The target is histidinol-phosphate aminotransferase from Sporomusaceae.

Target sequence: MLNIRLGLETLKPYSVEEIDWQIKLDANEEPRNLPPAVRAELMERISSLAFNRYPEINGLNLRRLISERFSQSFKNVLVGSGSNGILAALCFAYGGQGRSVVYPNPSFAMYGIYAKLSDSKGVAVEMEPDFSLSVDKILTAAEKEQAAVIILCNPNNPTGGIIPLADIEYIAANAKCLVVVDEAYYEFYGQSAVGLLPKYPRLAVTRTFSKAYCLAAARVGYMLASEEVIETVGKVLLPYNVNTTSLIAAETVWQMRDQFEPGIGETVSERKKLAAALEAIPGVEVFPSETNFLLIRVGDTAGWMKRLADQGIGVRDFNNAPGLSGCLRVTVGTPAENQAFLKAVAL

Starting minibinder: SMFRELLEKYSLRQALEIMLEAVRREKEEVARELEEAGGDEAEKLRRQLRVLRFMEKAVEIFLEYVNAGEIEDDDADQVEFTADFIEGLLEMLS

A model of the two together, with the target as the first chain:
């Protein structure tokens, strides 16, 4: 058992005030809870739940529901504890000592962490100055490092940009390893690599219920891939890795996914309004986005963060991240939250 | 979890530093106990040591990324979710 008390006896507490932001624009959460009809249906299903039983191993019912949408077998679907759990499992299953994981930079910082945790070499490939992906640089690095996995984030976190489907196809066609497209923000974008899956046995797509489907608290994600990839990754996942209540929530959301279209539409509309307002501020660069957030370069991040914090508004500060000096990432909130954000930065 | 409890009082960096010191001290103690153990007790201690070595590695990696500015306090939930996943994986593989 880990004994934390030994470390605490000699450490004086850092004076960190517990910050519960009045307006949370820092974690790319949807600003709305579940649609009323979805919530009502979920509550009914929970009331009938056999809490005294373990869930189905491997989330079989959810896998069947998802596979029907894509005209696939349940054997082509894996369910995990968020897409992050699946991405980590991919690195453990395919990586290891003497192997590498290739991913773009700047992108989701956890990819390099997953690579290193699995004893793999993390190979960060720099994006172009405009944050576009260079297909040639990705493939060159993968060949040079004999990559076991290429991870592509599309749309990309934290930049918001996209990789054209033709470029993803070119990578899938020419890579000698697993290619994983992390589609956590797909529902805000509407274009997907899933249509390429029948052509490319070493292509995989991950998705999550945490963003557009408002289930961040339930920690449910899934992967679409060949049976071989599903079986291989499944070997490193715990039995019952997603609890029954989370599985039922995801099943309910999936079956009622049309109920989320108005909220997704509002987020996309508000993103465009927010981007336009920020572009009008002298000295602010706004990067294109197909997500529920915007990356902006403001230069004086400390001043912006102070004005926002004084108004109880949290955003993500990337000033210290390599390649993101002067940058903040702002989640798109409700219209009222977005207006409060704009007012705060003008002070 | 213990990590979440630390994050209620400390920054991400401080919580990871506390965890690292705690893990290293426990690892040294288990290693000493293993030198004198046999049979089933030795097997139990070897399993514990394997887990502690991996936890040390994981915390060191998180601190590397904190020091490089790639993760910050806003990423604490991601760090916690990753740590929980890894603990489960180690249980399956050990």
């Amino acid at each position: 058992m880990l004994n934390i008390r030994l470390g605490l006896e000699t450490l004086k507490p850092y004076s960190v005030e517990e910050i519960d932001w009045q307006i949370k624009l820092d974690a790319n959460e949807e600003p709305r809870n579940l649609p009323p009809a979805v919530r009502a249906e979920l509550m009914e299903r929970i009331s009938s739940l056999a809490f005294n039983r373990y869930p189905e191993i491997n989330g079989l019912n959810l896998r069947r529901l998802i596979s029907e949408r894509f005209s696939q077998s349940f054997k082509n679907v894996l369910v995990g504890s968020g897409s992050n759990g699946i991405l980590a499992a991919l690195c453990f299953a395919y990586g290891g000592q003497g192997r590498s994981v290739v991913y773009p930079n700047p992108s989701f910082a956890m990819y390099g962490i997953y690579a290193k945790l699995s004893d793999s070499k993390g190979v960060a490939v720099e994006m172009e100055p405009d944050f576009s992906l260079s297909v040639d640089k990705i493939l060159t690095a993968a060949e040079k490092e004999q990559a076991a996995v290429i991870i592509l984030c599309n749309p990309n976190n934290p930049t918001g940009g996209i990789i054209p489907l033709a470029d993803i196809e070119y990578i899938a066609a020419n890579a000698k390893c697993l290619v994983v497209v992390d589609e956590a923000y797909y529902e805000f974008y509407g274009q997907s690599a899933v249509g390429l899956l029948p052509k490319y046995p070493r292509l995989a797509v991950t998705r999550t219920f945490s963003k557009a489907y408002c289930l961040a608290a339930a920690r449910v994600g899934y992967m679409l891939a060949s049976e071989e990839v599903i079986e291989t990754v499944g070997k490193v996942l715990l039995p019952y890795n997603v609890n029954t209540t989370s599985l039922i929530a995801a099943e309910t959301v999936w079956q009622m996914r049309d109920q989320f279209e108005p909220g997704i539409g509002e987020t996309v509309s508000e993103r465009k309004k927010l981007a336009a307002a920020l572009e009008a501020i002298p000295g602010v660069e706004v990067f294109p986005s197909e997500t529920n957030f915007l990356l902006i370069r403001v230069g004086d991040t400390a001043g912006w963060m102070k004005r926002l914090a004084d108004q109880g508004i949290g955003v993500r500060d990337f000033n210290n991240a390599p390649g993101l000096s002067g940058c903040l990432r702002v989640t798109v909130g409700t219209p009222a939250e977005n207006q409060a954000f704009l007012k705060a930065v003008a002070l | 979890s213990m990590f979440r409890e630390l994050l209620e009082k400390y920054s991400l960096r401080q919580a990871l530093e506390i965890m690292l010191e705690a893990v290293r001290r426990e690892k040294e103690e288990v290693a000493r106990e293993l030198e004198e153990a046999g049979g089933d007790e030795a097997e139990k201690l070897r399993r514990q040591l394997r887990v502690l070595r991996f936890m040390e590695k994981a915390v060191e990696i998180f601190l590397e990324y904190v020091n490089a500015g790639e993760i910050e306090d806003d990423d604490a939930d991601q760090v916690e979710f990753t740590a929980d996943f890894i603990e489960g994986l180690l249980e399956m593989l050990s």

All structures and outcomes here are computed predictions of binding, and none comes from an experiment.

What happens when the binder takes D74G in a loop and F85Q in helix 4? The mutant ranks far worse than its parent, the starting design, and has no reliable pose. Binder Phe85 lies against target Gly85, Ala88, Ala89 and Phe92, a nonpolar patch that probably suits glutamine poorly, though the glycine may contribute too.

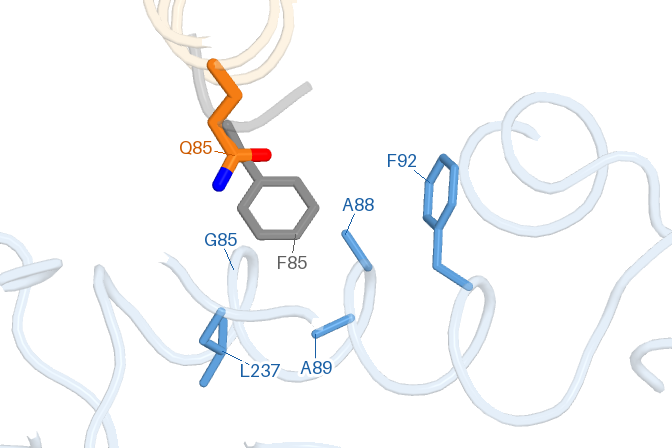
F85Q is overlaid on the parent's pose near target Ala88, Ala89 and Phe92, with the old side chain gray, the new orange and target residues blue. Dashes in these pictures mark polar contacts in a single prediction; some don't hold up in repeat predictions, and the text doesn't count them.

How do the loop replacements E72Q and D74S fare? They rank better, giving a new parent. Binder Glu72 only grazes the target, whereas Gln72 rests on target Arg316 and hydrogen-bonds to the Asp317 backbone. Binder Ser74 hydrogen-bonds to target Arg316 and removes a negative charge beside target Asp26. Neutral polar groups plausibly fit better among these acids, though either replacement could be responsible.

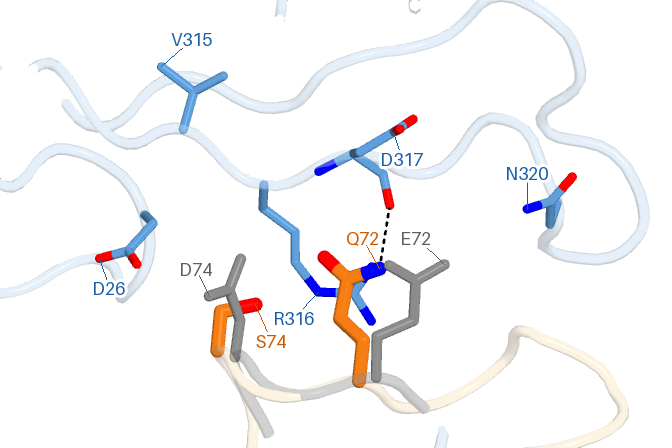
D74S and E72Q appear with target Asp26, Arg316 and Asp317.

What about E26L in helix 2 with I61Q in helix 3? This pair ranks far worse and cannot be placed with confidence. Binder Glu26 is peripheral here, but Ile61 nestles against target Ile113, Lys116 and Leu117. Putting an amide on that largely greasy surface is the likelier problem.

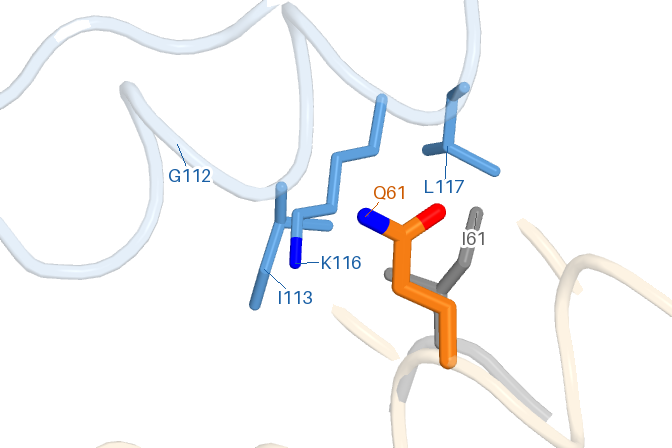
I61Q is overlaid near target Ile113, Lys116 and Leu117.

Where do K57M in helix 3 and F85Y leave the design? It ranks far worse, with its pose uncertain. Methionine cannot reproduce binder Lys57's salt bridge to target Asp119 or its hydrogen bond to the Leu117 backbone. Tyrosine brings a hydroxyl to the nonpolar patch around target Phe92. Either could be costly.

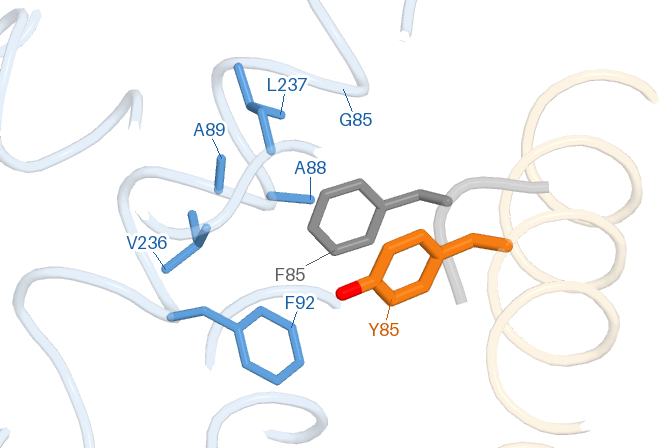
F85Y is overlaid beside target Ala88, Ala89 and Phe92.

Suppose helix 2 takes A22V and helix 3 takes F62S: what follows? The mutant ranks far worse, and no dependable pose emerges. Serine probably leaves a gap where binder Phe62 meets target Ile113. Valine, a poorer helix former than alanine, might also disturb the binder near target Ile4.

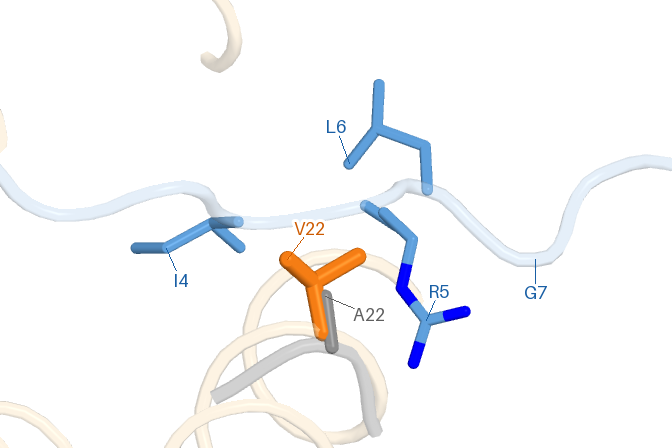
A22V is overlaid near target Ile4, Arg5 and Leu6.

What comes of R25W in helix 2 with E70D in the loop? Together they rank far worse. Binder Arg25 hydrogen-bonds to the backbone of target Arg5, while tryptophan merely brushes Asn3. The shorter binder Asp70 keeps the backbone hydrogen bond to target Arg316 but loses contact with Pro322. Both losses may matter, although they hardly explain so large a drop.

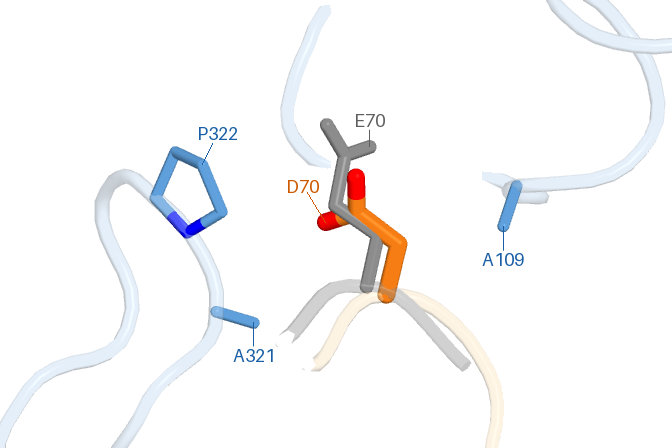
E70D is shown with target Ala109, Ala321 and Pro322.

Do M2Q in helix 1 and Y10F in the following loop change anything? The mutant ranks about the same, so the parent stays. Binder Gln2 keeps methionine's contact with target Ile4, loses target Leu6, and adds hydrogen bonds to Asn3 and the Ile4 backbone. Either ring at binder position 10 rests on target Pro13, suggesting the hydroxyl is dispensable.

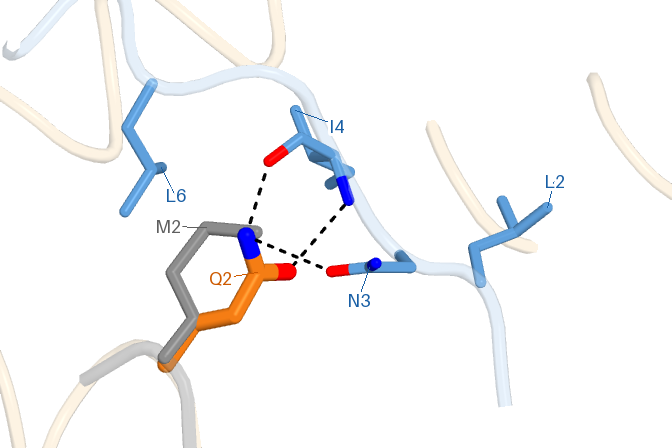
M2Q appears beside target Asn3, Ile4 and Leu6.

How does the binder respond to F54A in helix 3 with F85L? It ranks worse. Both original rings touch target Phe92. Binder Ala54 makes no lasting contact, and Leu85 settles on target Gly85 in place of Ala88, Ala89 and Phe92. The smaller side chains seem to cover too little of this patch, despite being nonpolar.

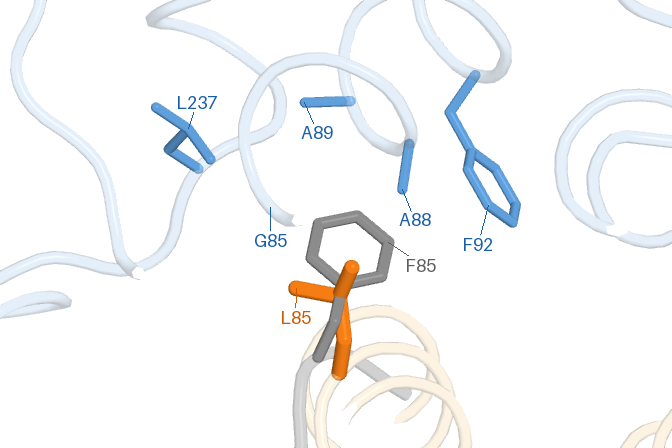
F85L is shown with target Gly85, Ala88 and Phe92.

What if K9L in helix 1, M55V in helix 3 and G69H in the loop arrive together? The result ranks far worse and lacks a trustworthy pose. Binder Lys9 and Gly69 only skim the target, while Met55 leans on target Ile4. Valine may fall short there, or the loop may need glycine's flexibility.

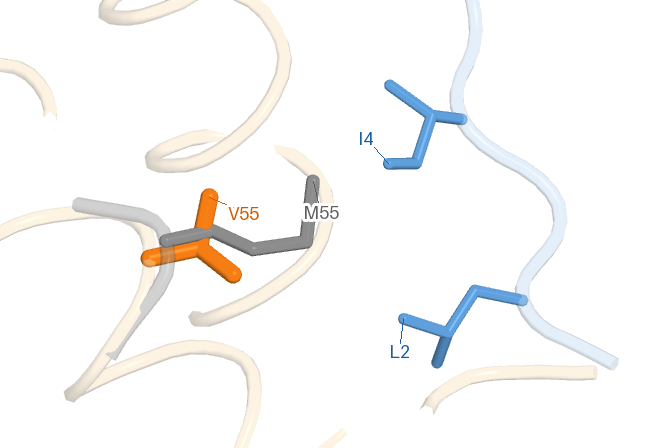
M55V is overlaid near target Leu2 and Ile4.

Which way do I71V in the loop and F81W in helix 4 move the design? It ranks worse. Binder Trp81 keeps phenylalanine's contact with target Arg219, adds Asn84, Gly85 and Ala88, and hydrogen-bonds to Ser81. Binder Val71, however, loses most of isoleucine's hold on target Ile113. That loss may outweigh the gains, or the larger ring may fit awkwardly.

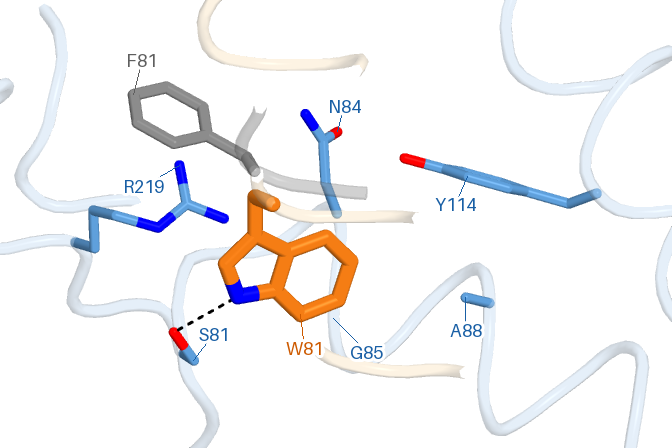
F81W appears among target Ser81, Asn84, Ala88 and Arg219.

What is the effect of F54D and E64S in helix 3 with L89K in helix 4? This mutant ranks far worse, with no convincing placement. Binder Phe54 and Leu89 both lie against target Phe92, where charges would probably be costly to bury. Serine also gives up binder Glu64's salt bridge to target Lys116.

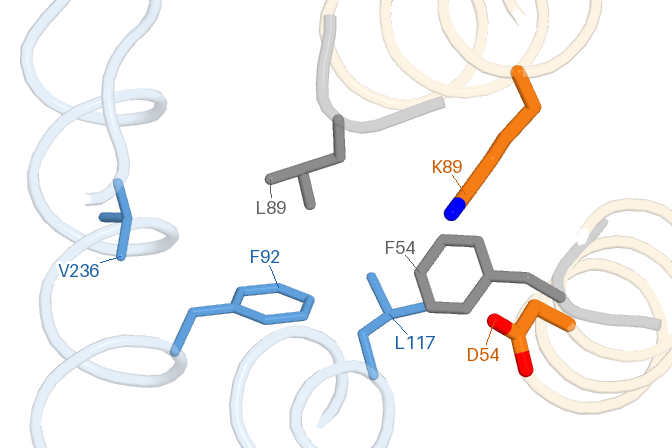
L89K and F54D are overlaid near target Phe92, Leu117 and Val236.

How does Y10F do alongside I18V in helix 2 and T82I in helix 4? The combination ranks far better and becomes the parent. The pose shifts, and binder Phe10 now meets target Leu8, Leu11 and Lys12 as well as Pro13. Binder Val18 keeps target Leu11 and trades Leu8 for Ile4 and Gly7, while binder Ile82 loses threonine's contacts with target Met110 and Tyr114. Since Y10F brings no gain alongside M2Q, the smaller valine may be letting the ring settle closer, but no replacement is tested alone.

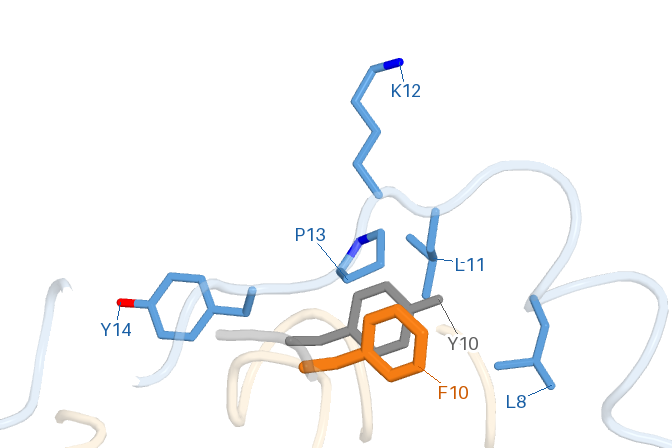
Y10F is shown with target Leu8, Leu11, Lys12 and Pro13.

What happens with Q72E and S74D, plus A76E in helix 4? The design ranks far worse. Binder Gln72's contacts with target Arg316 and Asp317 vanish, and none of the three acids engages the target steadily. Repulsion from target Asp26 and Asp317 is a reasonable inference, consistent with the earlier gain from neutralizing these loop positions.

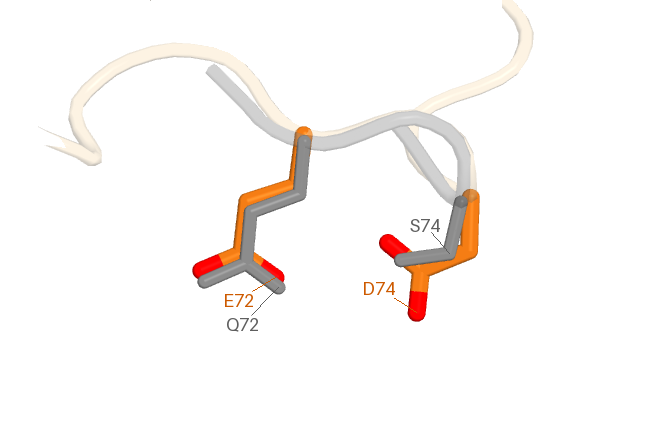
S74D and Q72E are shown with the parent overlaid on the mutant's pose and no target residue close enough to draw.

Does it matter if the binder takes S1G at its tip and S74G? The ranking is about level, and the parent is kept. Binder position 1 has no lasting contact either way, and position 74 only skims target Asp26 and Ala27. Glycine's acceptability here suggests that F85Q is the main liability in the first mutant.

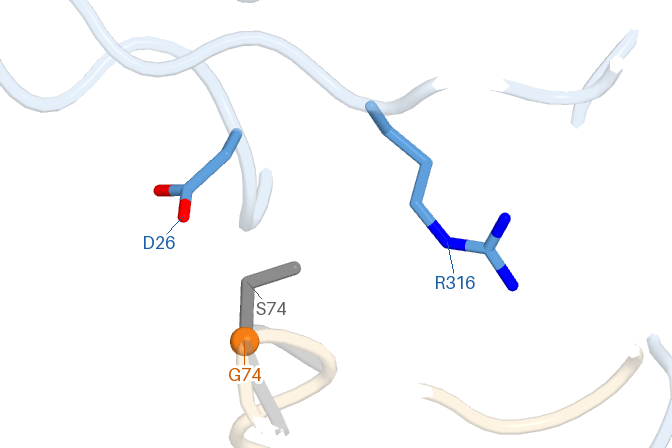
S74G appears near target Asp26 and Arg316.

And what of A22F with E26A, both in helix 2? This mutant ranks much like the parent and is not carried forward. Binder Phe22 touches target Ile4 just as alanine does. Binder Ala26 gives up glutamate's hydrogen bond to the target Met1 backbone and most of its contact with Leu2. Those contacts seem expendable, unless the new ring compensates.

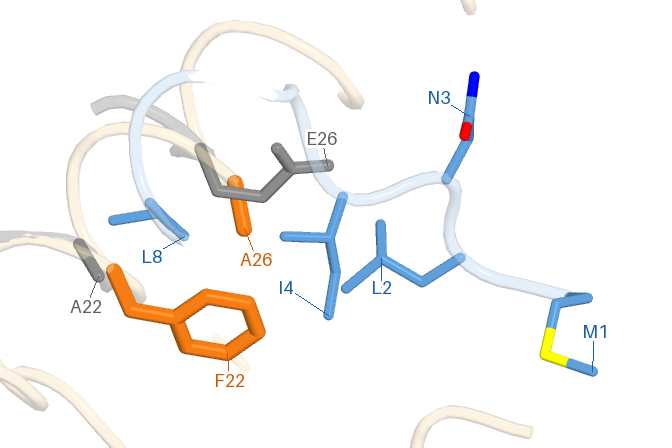
A22F and E26A are shown with target Met1, Leu2 and Ile4.

Where does V18Y with D77L in helix 4 land? It ranks worse. Binder Tyr18 retains target Leu11 but loses Ile4 and Gly7, perhaps because the ring is too bulky. Leucine also forfeits binder Asp77's salt bridge to target Lys211, so the cost may be shared.

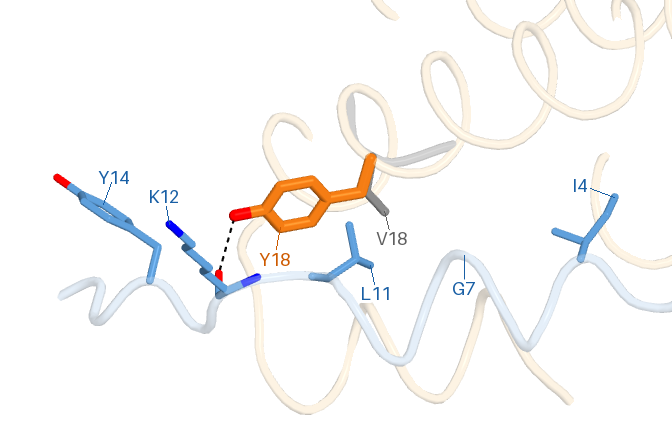
V18Y appears beside target Ile4, Gly7 and Leu11.

The best design overall carries Y10F, I18V, E72Q, D74S and T82I. It ranks far better than the start, and its interface is predicted with confidence.

Final sequence: SMFRELLEKFSLRQALEVMLEAVRREKEEVARELEEAGGDEAEKLRRQLRVLRFMEKAVEIFLEYVNAGEIQDSDADQVEFIADFIEGLLEMLS

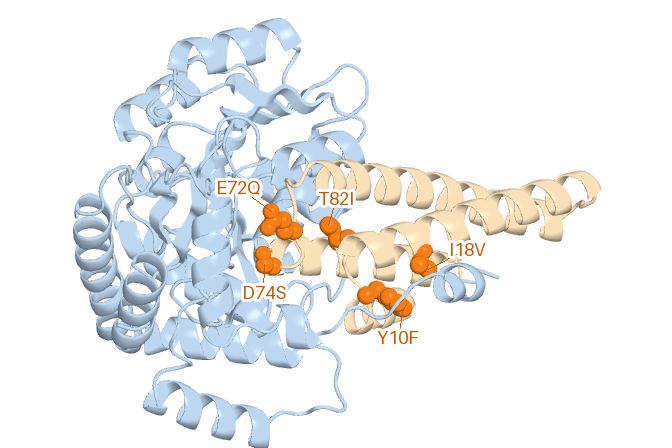
The whole final complex shows the target in pale blue and the binder in pale orange, with side chains that differ from the start as orange spheres.

The predictions favor a binder that covers three nonpolar areas of this target. Binder Phe10 and a compact Val18 suit the target stretch from Ile4 to Pro13. Large hydrophobic side chains, binder Ile61 and Phe62, cover target Ile113 and Leu117, while the rings of binder Phe54 and Phe85 meet target Phe92.

Around these areas, the favored design pairs binder Lys57, Glu64 and Asp77 with target Asp119, Lys116 and Lys211, respectively, and keeps binder Arg25 hydrogen-bonded to the target backbone. Near target Arg316, the predictions prefer a neutral amide at binder position 72 and a small uncharged residue at 74. They disfavor extra acids around that loop, polar or smaller side chains on the patches around target Phe92 and Ile113, and bulk at binder position 18. Because every mutant combines replacements, each of these preferences remains an inference.